The target is a ricin-type beta-trefoil lectin domain protein from Streptomyces.

Target sequence: MPVADPLPTASTFTLKGTGSGRCLDVPNGQTGVQVQIYACSGNANQTITRTSAGELRVSGKCLAANADGTTTGTKVILWACNGKTSQQWSFRVDGSIVNRSNGLVLDVTGAGTANGAKVQLWTGLGTANQTWTRS

Starting nanobody, numbered sequentially rather than by an antibody scheme: EVQLVESGGGTVQPGGSLRLSCEVSGTFFSIYRAGWDRQAPGKQRELVATIFSDGEAFYADSVKGRFAISRDKDKNTVYLEMNNLKPEDTAVYYCDVVTRNLVTGRYRQSWGQGTQVTVSS

Predicted starting complex, target first:
């Protein structure tokens, strides 16, 4: 059964990559820098708040497709929230997270598993480096 | 391995419509995701529409409200209905599928050969 918002829990969580066991991480909480995976710390730079508009906020800023990019390989960055679909995301039951402006999914580049592996937008392939769990 | 056969491209005037089809054939597969990419001269290939196995579809902002992706699961065919076409839509359109091999469980992305869509007066 598909569930648009499957958890009744608070809207704040971490995103753990199934392929790496590491969490989505904004390096030093910096805006404009490509997000990565890193060992799960519970720190603010890995703490995500989902808004009703589909934003994924970290410290009051939004995960975004860099420069509203629509191609595979587009970097995912932290940026000032601007209300555009490039900053809106859909969670799918298969564990993928889809950018609403282009239909591409959050992807750990090269299926990397190490700290610092970068997160980009890519075609949904059903692979573990594109699957995330909330915790 | 699957094979993809695209059809439906052509030349139309601005405001016109076309319907692209992509028939996917092979053995022991299911379609995890299908989509249409396009590449205009001098530009990178971009995903314009995608549809997942449960029917959920997503679109590039440049085509929202004008393009509609659908699939016929019985025929393993993916469609792109393109309405209110603009010169900017001129490109080679590629069917793009991700299939799961039902024997091995492996996922594989496959591309069609492409079909030209030209929008000019």
């Amino acid at each position: 059964m598909p569930v648009a918002d499957p958890l009744p829990t608070a809207s704040t969580f971490t995103l753990k990559g199934t392929g790496s066991g590491r969490c989505l991480d904004v390096p030093n909480g910096q805006t404009g820098v490509q997000v990565q995976i890193y060992a799960c710390s519970g720190n603010a730079n890995q703490t995500i708040t989902r808004t009703s508009a589909g934003e994924l906020r970290v410290s009051g800023k939004c995960l975004a497709a860099n420069a509203d990019g629509t191609t595979t390989g587009t970097k995912v960055i932290l940026w000032a929230c601007n209300g555009k679909t490039s900053q809106q995301w859909s969670f799918r039951v298969d564990g993928s997270i889809v950018n609403r402006s282009n239909g591409l999914v959050l992807d750990v580049t090269g299926a990397g598993t190490a700290n610092g592996a970068k997160v980009q937008l890519w075609t949904g392939l059903g692979t573990a480096n594109q699957t995330w769990t909330r915790s | 391995e699957v094979q993809l056969v695209e059809s439906g491209g052509g030349t139309v005037q601005p405001g016109g419509s076309l319907r692209l089809s992509c028939e996917v054939s092979g053995t022991f597969f299911s379609i995890y995701r299908a989509g249409w990419d396009r590449q205009a001269p001098g530009k990178q290939r971009e995903l314009v529409a995608t549809i997942f196995s449960d029917g959920e579809a997503f679109y590039a902002d440049s085509v929202k409200g004008r393009f509609a992706i659908s699939r016929d699961k019985d025929k393993n065919t993916v469609y792109l209905e393109m309405n209110n076409l603009k010169p900017e839509d001129t490109a080679v359109y590629y069917c793009d599928v991700v299939t799961r091999n039902l024997v091995t469980g492996r996922y594989r992305q496959s591309w069609g050969q492409g079909t030209q869509v030209t929008v000019s007066s």

All structures and binding outcomes here are computed predictions, not measurements.

## Candidate 1: Arg106 to Gly

Changing binder Arg106 to Gly, in CDR3, increases the predicted affinity over the starting design. Neither residue makes a steady contact with the target, although the binder's framework Gln44 now rests against target Thr71. Glycine may let the loop settle differently, but the local contacts do not explain the gain. This candidate becomes the reference, the best design so far, on which further changes are made.

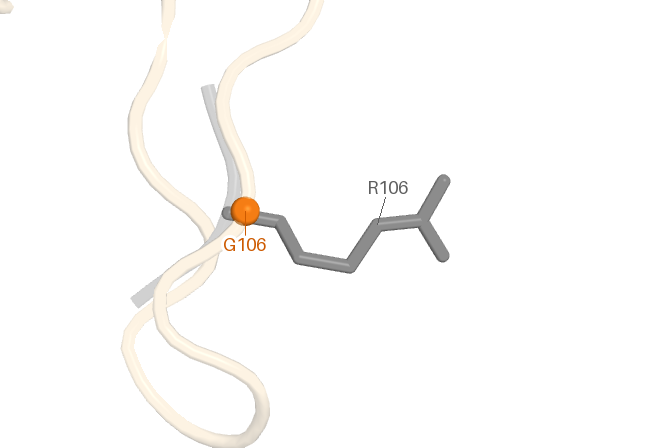
Arg106 to Gly, with the old side chain in gray and the new residue in orange; target residues, blue in close-ups, are too distant to be drawn here. In every panel, a dashed line is a polar contact in that particular model; the description keeps to bonds found in a majority of the models.

## Candidate 2: Phe52 to Tyr

Once Phe52 to Tyr is introduced in CDR2, the modelled interaction weakens. Phenylalanine lies against target Arg92. Tyrosine keeps that contact, reaches target Val98 and forms a hydrogen bond to the backbone of target Gly103. Binder Phe58 and Gln109 also pick up packing against target Arg100 and Thr123, respectively.

However, binder Arg33 and Asp61 lose their hydrogen bonds to the target backbone at Gly124 and Ser101, and binder Gln44 leaves target Thr71. Accommodating the hydroxyl in this setting may cost more than it earns. The reference keeps Phe52.

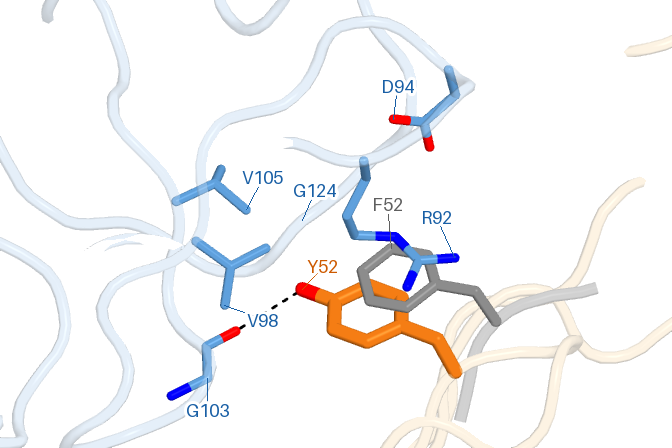
Phe52 to Tyr, with target residues including Arg92, Val98 and Gly103.

## Candidate 3: Phe52 to Trp and Tyr107 to Trp

Should the binder carry both Phe52 to Trp and Tyr107 to Trp, its affinity is predicted to fall. Trp52 retains the contact with target Arg92 and extends to target Val98 and Val105. In CDR3, Trp107 sits against target Gly126, as the tyrosine does. The broader packing does not account for the decline, and neither change can be blamed alone. Both are dropped.

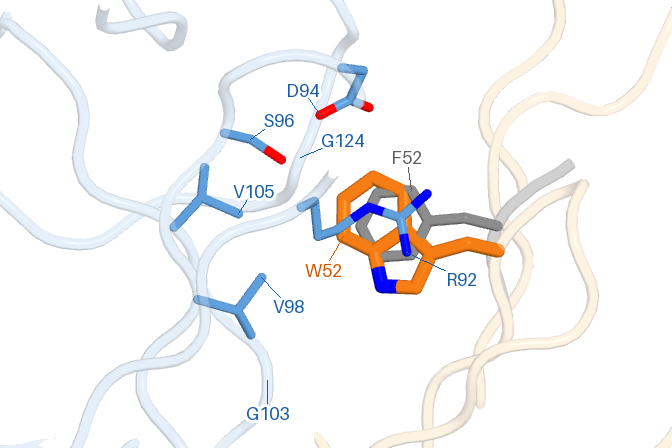
Phe52 to Trp, with target residues including Arg92, Val98 and Val105.

## Candidate 4: Thr50 to Ile

For Thr50 to Ile, in CDR2, the prediction is a large decline in affinity from the reference. Threonine only grazes target Gly103, yet with isoleucine the binder has no reliable placement on the target. Isoleucine adds bulk and removes a hydroxyl, and either could matter so close to the target's backbone. Thr50 stays.

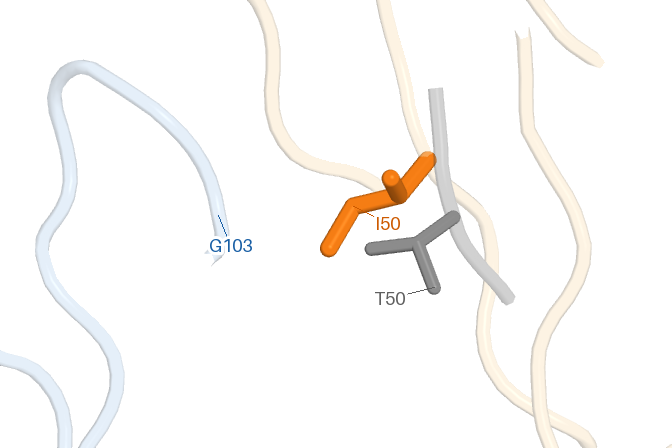
Thr50 to Ile, beside target Gly103.

## Candidate 5: Phe52 to Arg

With Phe52 to Arg, the binder is expected to bind far less tightly. The ring that lies against target Arg92 is gone, and the complex is too uncertain for new contacts to be read. A positive side chain is plausibly a poor neighbor for that arginine, which forms salt bridges with binder Asp54 and Glu56. The change is discarded.

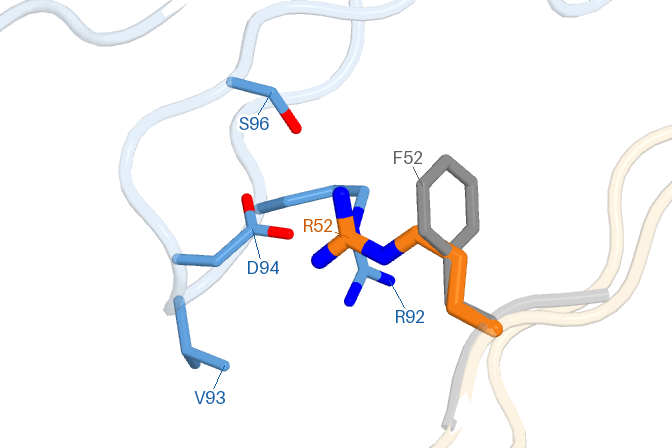
Phe52 to Arg, laid onto the earlier design's pose, with target Arg92, Val93, Asp94 and Ser96.

## Candidate 6: Arg33 to Thr and Asp96 to Asn

The predicted affinity of the candidate with Arg33 to Thr and Asp96 to Asn decreases sharply. In the reference, Arg33 of CDR1 lies along target Thr123 and Gly124 and donates a hydrogen bond to the Gly124 backbone. Asp96 of CDR3 just brushes target Thr123.

The candidate has no dependable binding geometry. Threonine is probably too short to do the arginine's job, but losing the charge of Asp96 may also contribute. Neither change is kept.

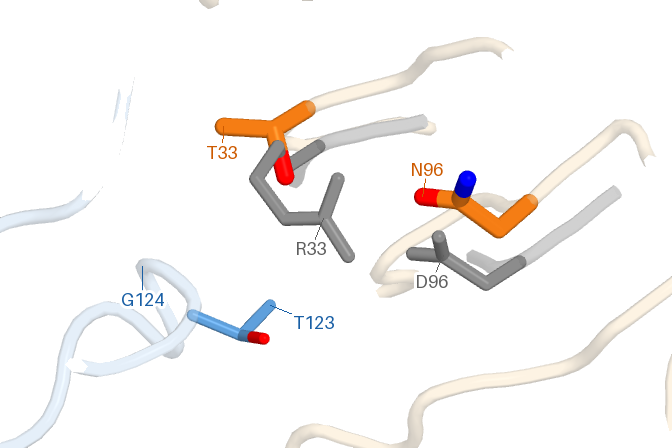
Arg33 to Thr and Asp96 to Asn, with target Thr123 and Gly124.

## Candidate 7: Tyr32 to Gln and Phe52 to Tyr

Once Tyr32 to Gln and Phe52 to Tyr are introduced together, the computed interaction weakens greatly. Tyr32, in CDR1, hydrogen-bonds to target Asp94 and covers target Leu125 and Gly126, whereas glutamine holds no lasting contact. Tyr52 again adds target Val98 and the Gly103 backbone to its Arg92 contact.

Binder Arg33 loses its hold on target Gly124, and binder Gln44 leaves target Thr71. Gains elsewhere, including a hydrogen bond from binder Thr50 to the backbone of target Asn102, do not compensate. Since Tyr52 alone brings a smaller decline, the extra damage points to the change at position 32. The reference stands.

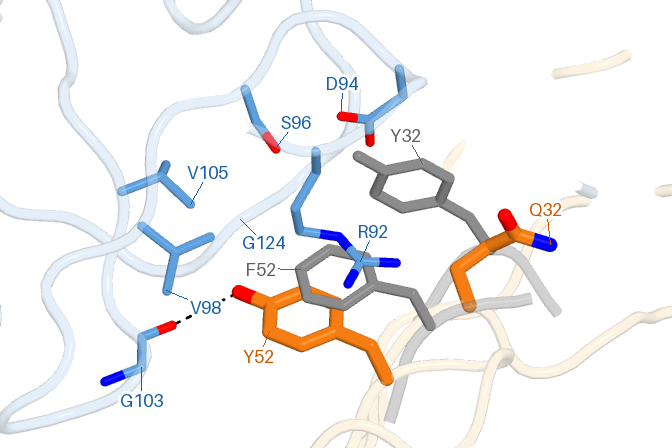
Tyr32 to Gln and Phe52 to Tyr, with target residues including Arg92, Asp94, Gly103 and Gly124.

## Candidate 8: Phe52 to Leu

Should the binder carry Phe52 to Leu, its predicted affinity drops steeply. Phenylalanine's contact with target Arg92 gives way to a complex that cannot be modelled with confidence. Leucine is hydrophobic but lacks the flat aromatic face that suits an arginine, which suggests that hydrophobicity alone is not enough here. Leucine is not adopted.

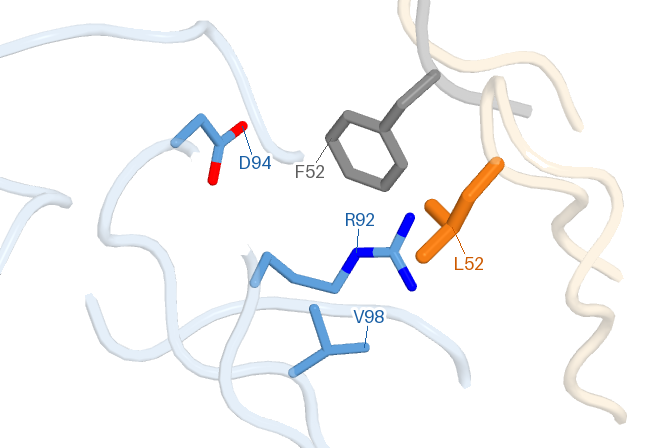
Phe52 to Leu, with target Arg92, Asp94 and Val98.

## Candidate 9: Tyr32 to Leu

Tyr32 to Leu brings a large decline from the reference in computed affinity. Tyrosine offers a hydrogen bond to target Asp94 and a broad surface to target Leu125 and Gly126. With leucine, no trustworthy arrangement of the two proteins emerges. Leucine has neither the hydroxyl nor the ring, and the result with glutamine suggests that polarity alone is no substitute either. Tyr32 remains.

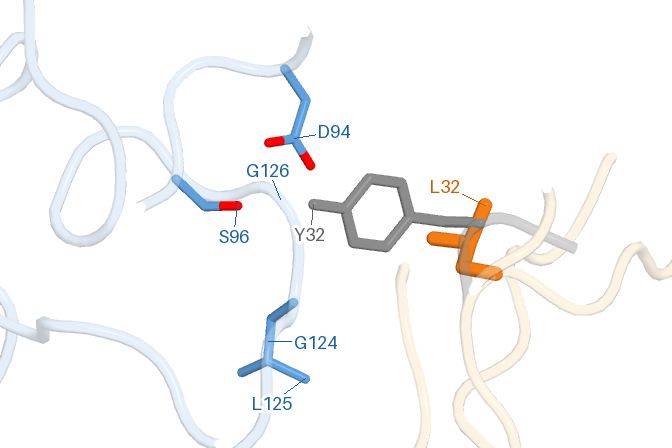
Tyr32 to Leu, with target residues including Asp94, Leu125 and Gly126.

## Candidate 10: Tyr59 to Asp

With Tyr59 to Asp, in CDR2, the binder is expected to bind less tightly. Tyrosine skims the target loop of Arg100, Ser101 and Asn102. Aspartate stays in faint contact with Arg100 and Ser101, and its charge finds no salt bridge with the arginine. Farther away, binder Arg33 loses its hydrogen bond to target Gly124, so the effect may be indirect. The change is set aside.

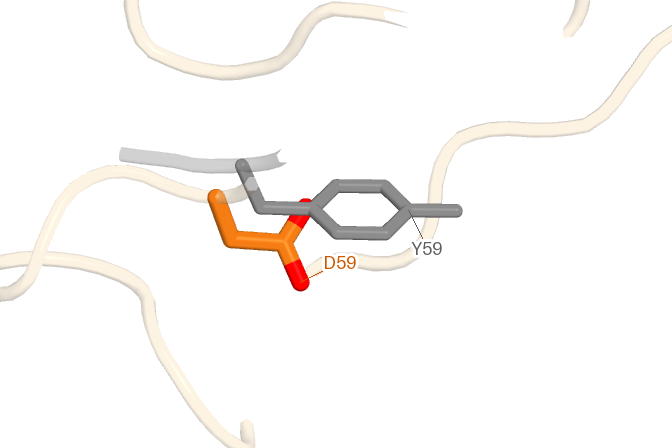
Tyr59 to Asp, with no target residue near enough to be drawn.

## Candidate 11: Arg33 to Ala and Phe52 to Leu

The candidate combining Arg33 to Ala and Phe52 to Leu has much lower predicted affinity. It gives up the long side chain that reaches target Thr123 and Gly124 as well as the ring against target Arg92, and its position on the target is unresolved. Leu52 alone already causes a large loss, so the cost of Ala33 cannot be read from this pair. Neither is carried forward.

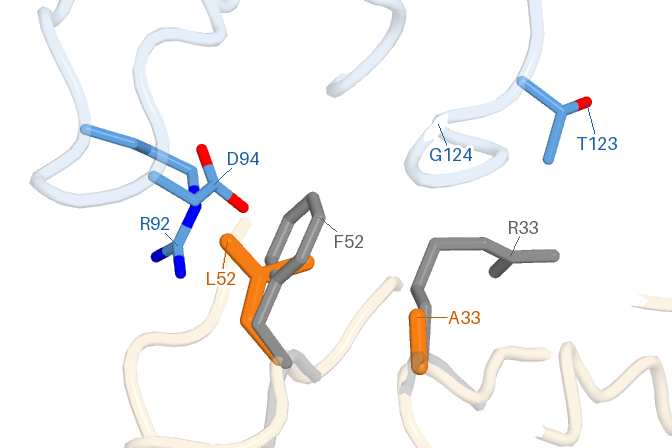
Arg33 to Ala and Phe52 to Leu, laid onto the earlier design's pose, with target Arg92, Asp94, Thr123 and Gly124.

## Candidate 12: Thr50 to Tyr

Once Thr50 to Tyr is introduced, the modelled interaction becomes far weaker. In place of threonine's light touch on target Gly103, there is no well-defined complex. Isoleucine and tyrosine differ in chemistry but are both larger than threonine, so limited room is a reasonable inference. The reference keeps Thr50.

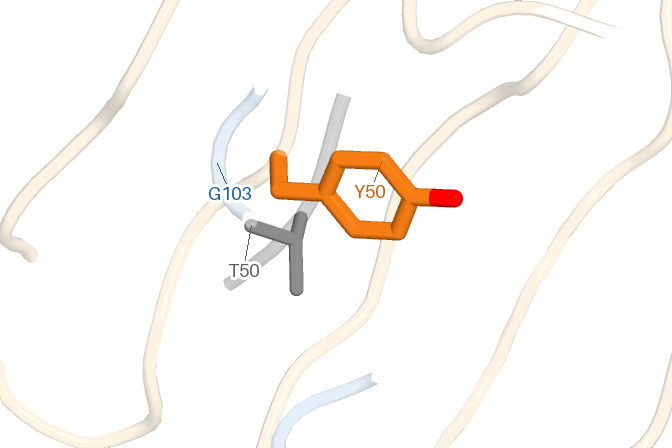
Thr50 to Tyr, beside target Gly103.

## Candidate 13: Phe58 to Tyr

Should the binder carry Phe58 to Tyr, in CDR2, its affinity is expected to fall. Phenylalanine rests on the target's strand residues Ser90, Arg92 and Val98. Tyrosine keeps Ser90 and Val98 but trades Arg92 for Arg100 and Gly103.

The backbone hydrogen bond with target Ser101 passes from binder Asp61 to Ala60, and binder Gln109 meets target Thr123. Meanwhile, binder Arg33 loses its bond to target Gly124, and binder Gln44 parts from target Thr71. The added hydroxyl seems to shift the fit across the interface. Phe58 stays.

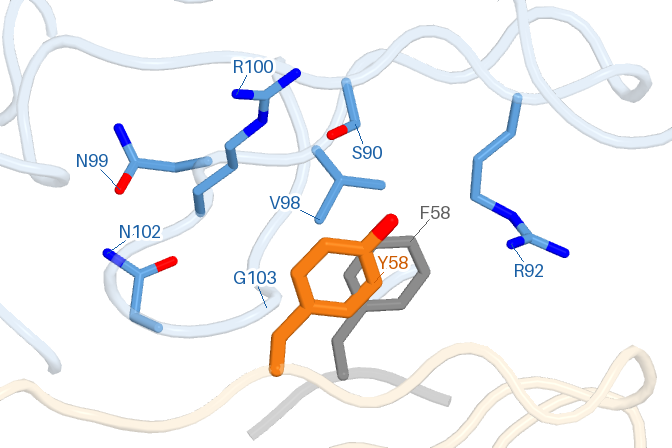
Phe58 to Tyr, with target residues including Ser90, Arg92, Val98, Arg100 and Gly103.

## Candidate 14: Ala34 to Met and Phe52 to Tyr

For Ala34 to Met with Phe52 to Tyr, the prediction is a large improvement in affinity over the reference. Position 34, in CDR1, has no steady contact with the target before or after. Tyr52 simply lies against target Arg92, as phenylalanine does, and binder Gln109 gains a hydrogen bond to target Thr123. Unlike in candidate 2, the tyrosine does not bond to target Gly103, and the contacts elsewhere survive.

Only Met34 separates this candidate from that one, so it makes the difference when Tyr52 is present. This position usually points into a nanobody's core, where methionine may fill space and support the binding loops. Whether it would help with Phe52 is untested. Both changes enter the new reference.

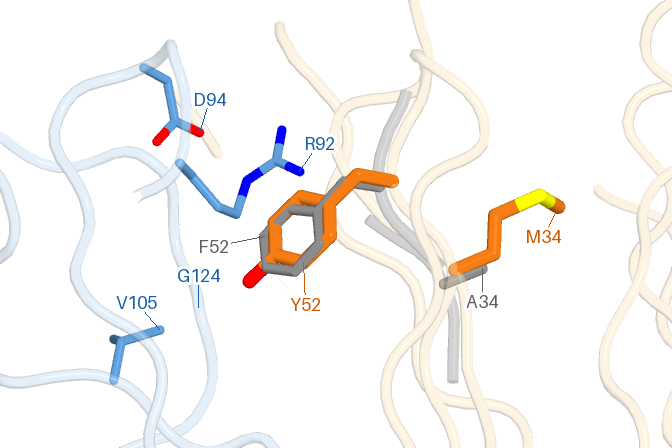
Ala34 to Met and Phe52 to Tyr, with target Arg92, Asp94, Val105 and Gly124.

## Candidate 15: Tyr32 to Leu

With Tyr32 to Leu, now alongside Met34 and Tyr52, the binder is expected to bind much less tightly. In the reference, Tyr32 hydrogen-bonds to target Asp94 and nestles against target Asp94, Leu125 and Gly126. Leucine again leaves the binding geometry uncertain, so the improved design appears still to depend on this tyrosine. The change is dropped.

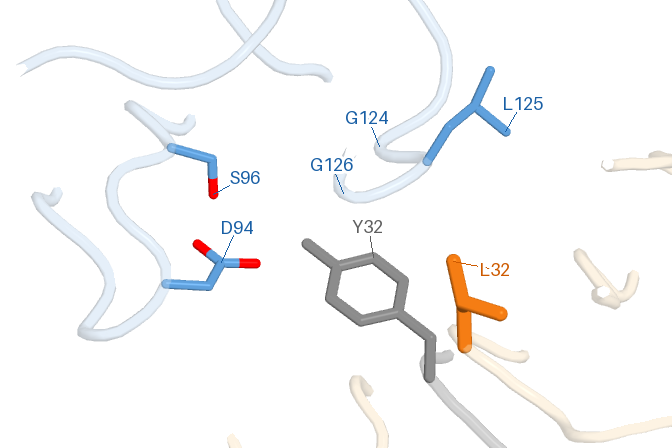
Tyr32 to Leu, with target Asp94, Ser96, Gly124, Leu125 and Gly126.

## Candidate 16: Gly55 to Asp and Asp96 to Arg

The computed affinity of the candidate with Gly55 to Asp and Asp96 to Arg decreases greatly. In the reference, Gly55 of CDR2 has no stable target contact, and Asp96 only brushes target Thr123. The candidate cannot be placed reliably, so contacts offer little explanation. Aspartate might strain a turn suited to glycine, or the larger, oppositely charged Arg96 might disturb its neighbors. Neither change is kept.

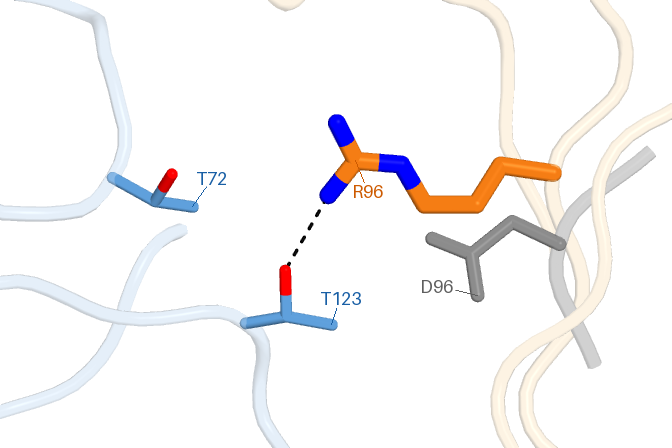
Asp96 to Arg, with target Thr72 and Thr123.

## What the predictions favor

The best design overall is candidate 14, which carries Ala34 to Met, Phe52 to Tyr and Arg106 to Gly. It is predicted to bind far better than the starting nanobody, and its interface is modelled with confidence.

Final sequence: EVQLVESGGGTVQPGGSLRLSCEVSGTFFSIYRMGWDRQAPGKQRELVATIYSDGEAFYADSVKGRFAISRDKDKNTVYLEMNNLKPEDTAVYYCDVVTRNLVTGGYRQSWGQGTQVTVSS

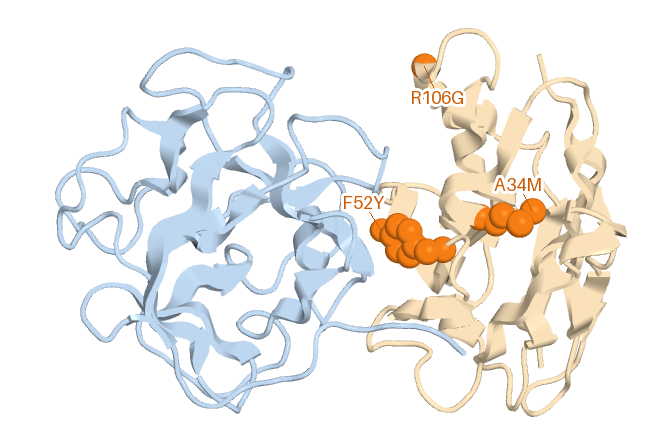
The whole final complex, with the target in pale blue, the binder in pale orange and the side chains that differ from the start as orange spheres.

The predictions favor a binder that surrounds target Arg92 with aromatic rings and negative charge: rings at positions 52 and 58, and salt bridges from Asp54 and Glu56. Phenylalanine is preferred over tyrosine at 58, while tyrosine at 52 comes out ahead only together with Met34. At target Asp94 and the loop from Thr123 to Gly126, they favor the ring and hydroxyl of binder Tyr32 and, less certainly, a long hydrogen-bond donor at 33. Binder Val98, Tyr107 and Gln109 complete that patch. The binder's framework also takes part, through Gln44, Glu46, Leu47, Asp61 and Lys64, although no candidate varies these.

Among positions with little or no target contact, the predictions favor a small threonine at 50, tyrosine at 59, methionine at 34 and glycine at 106. They argue against nonaromatic residues at 32 or 52, extra bulk at 50, and changes that gain local contacts while giving up existing ones, such as the hydrogen bond from binder Arg33 to the backbone of target Gly124.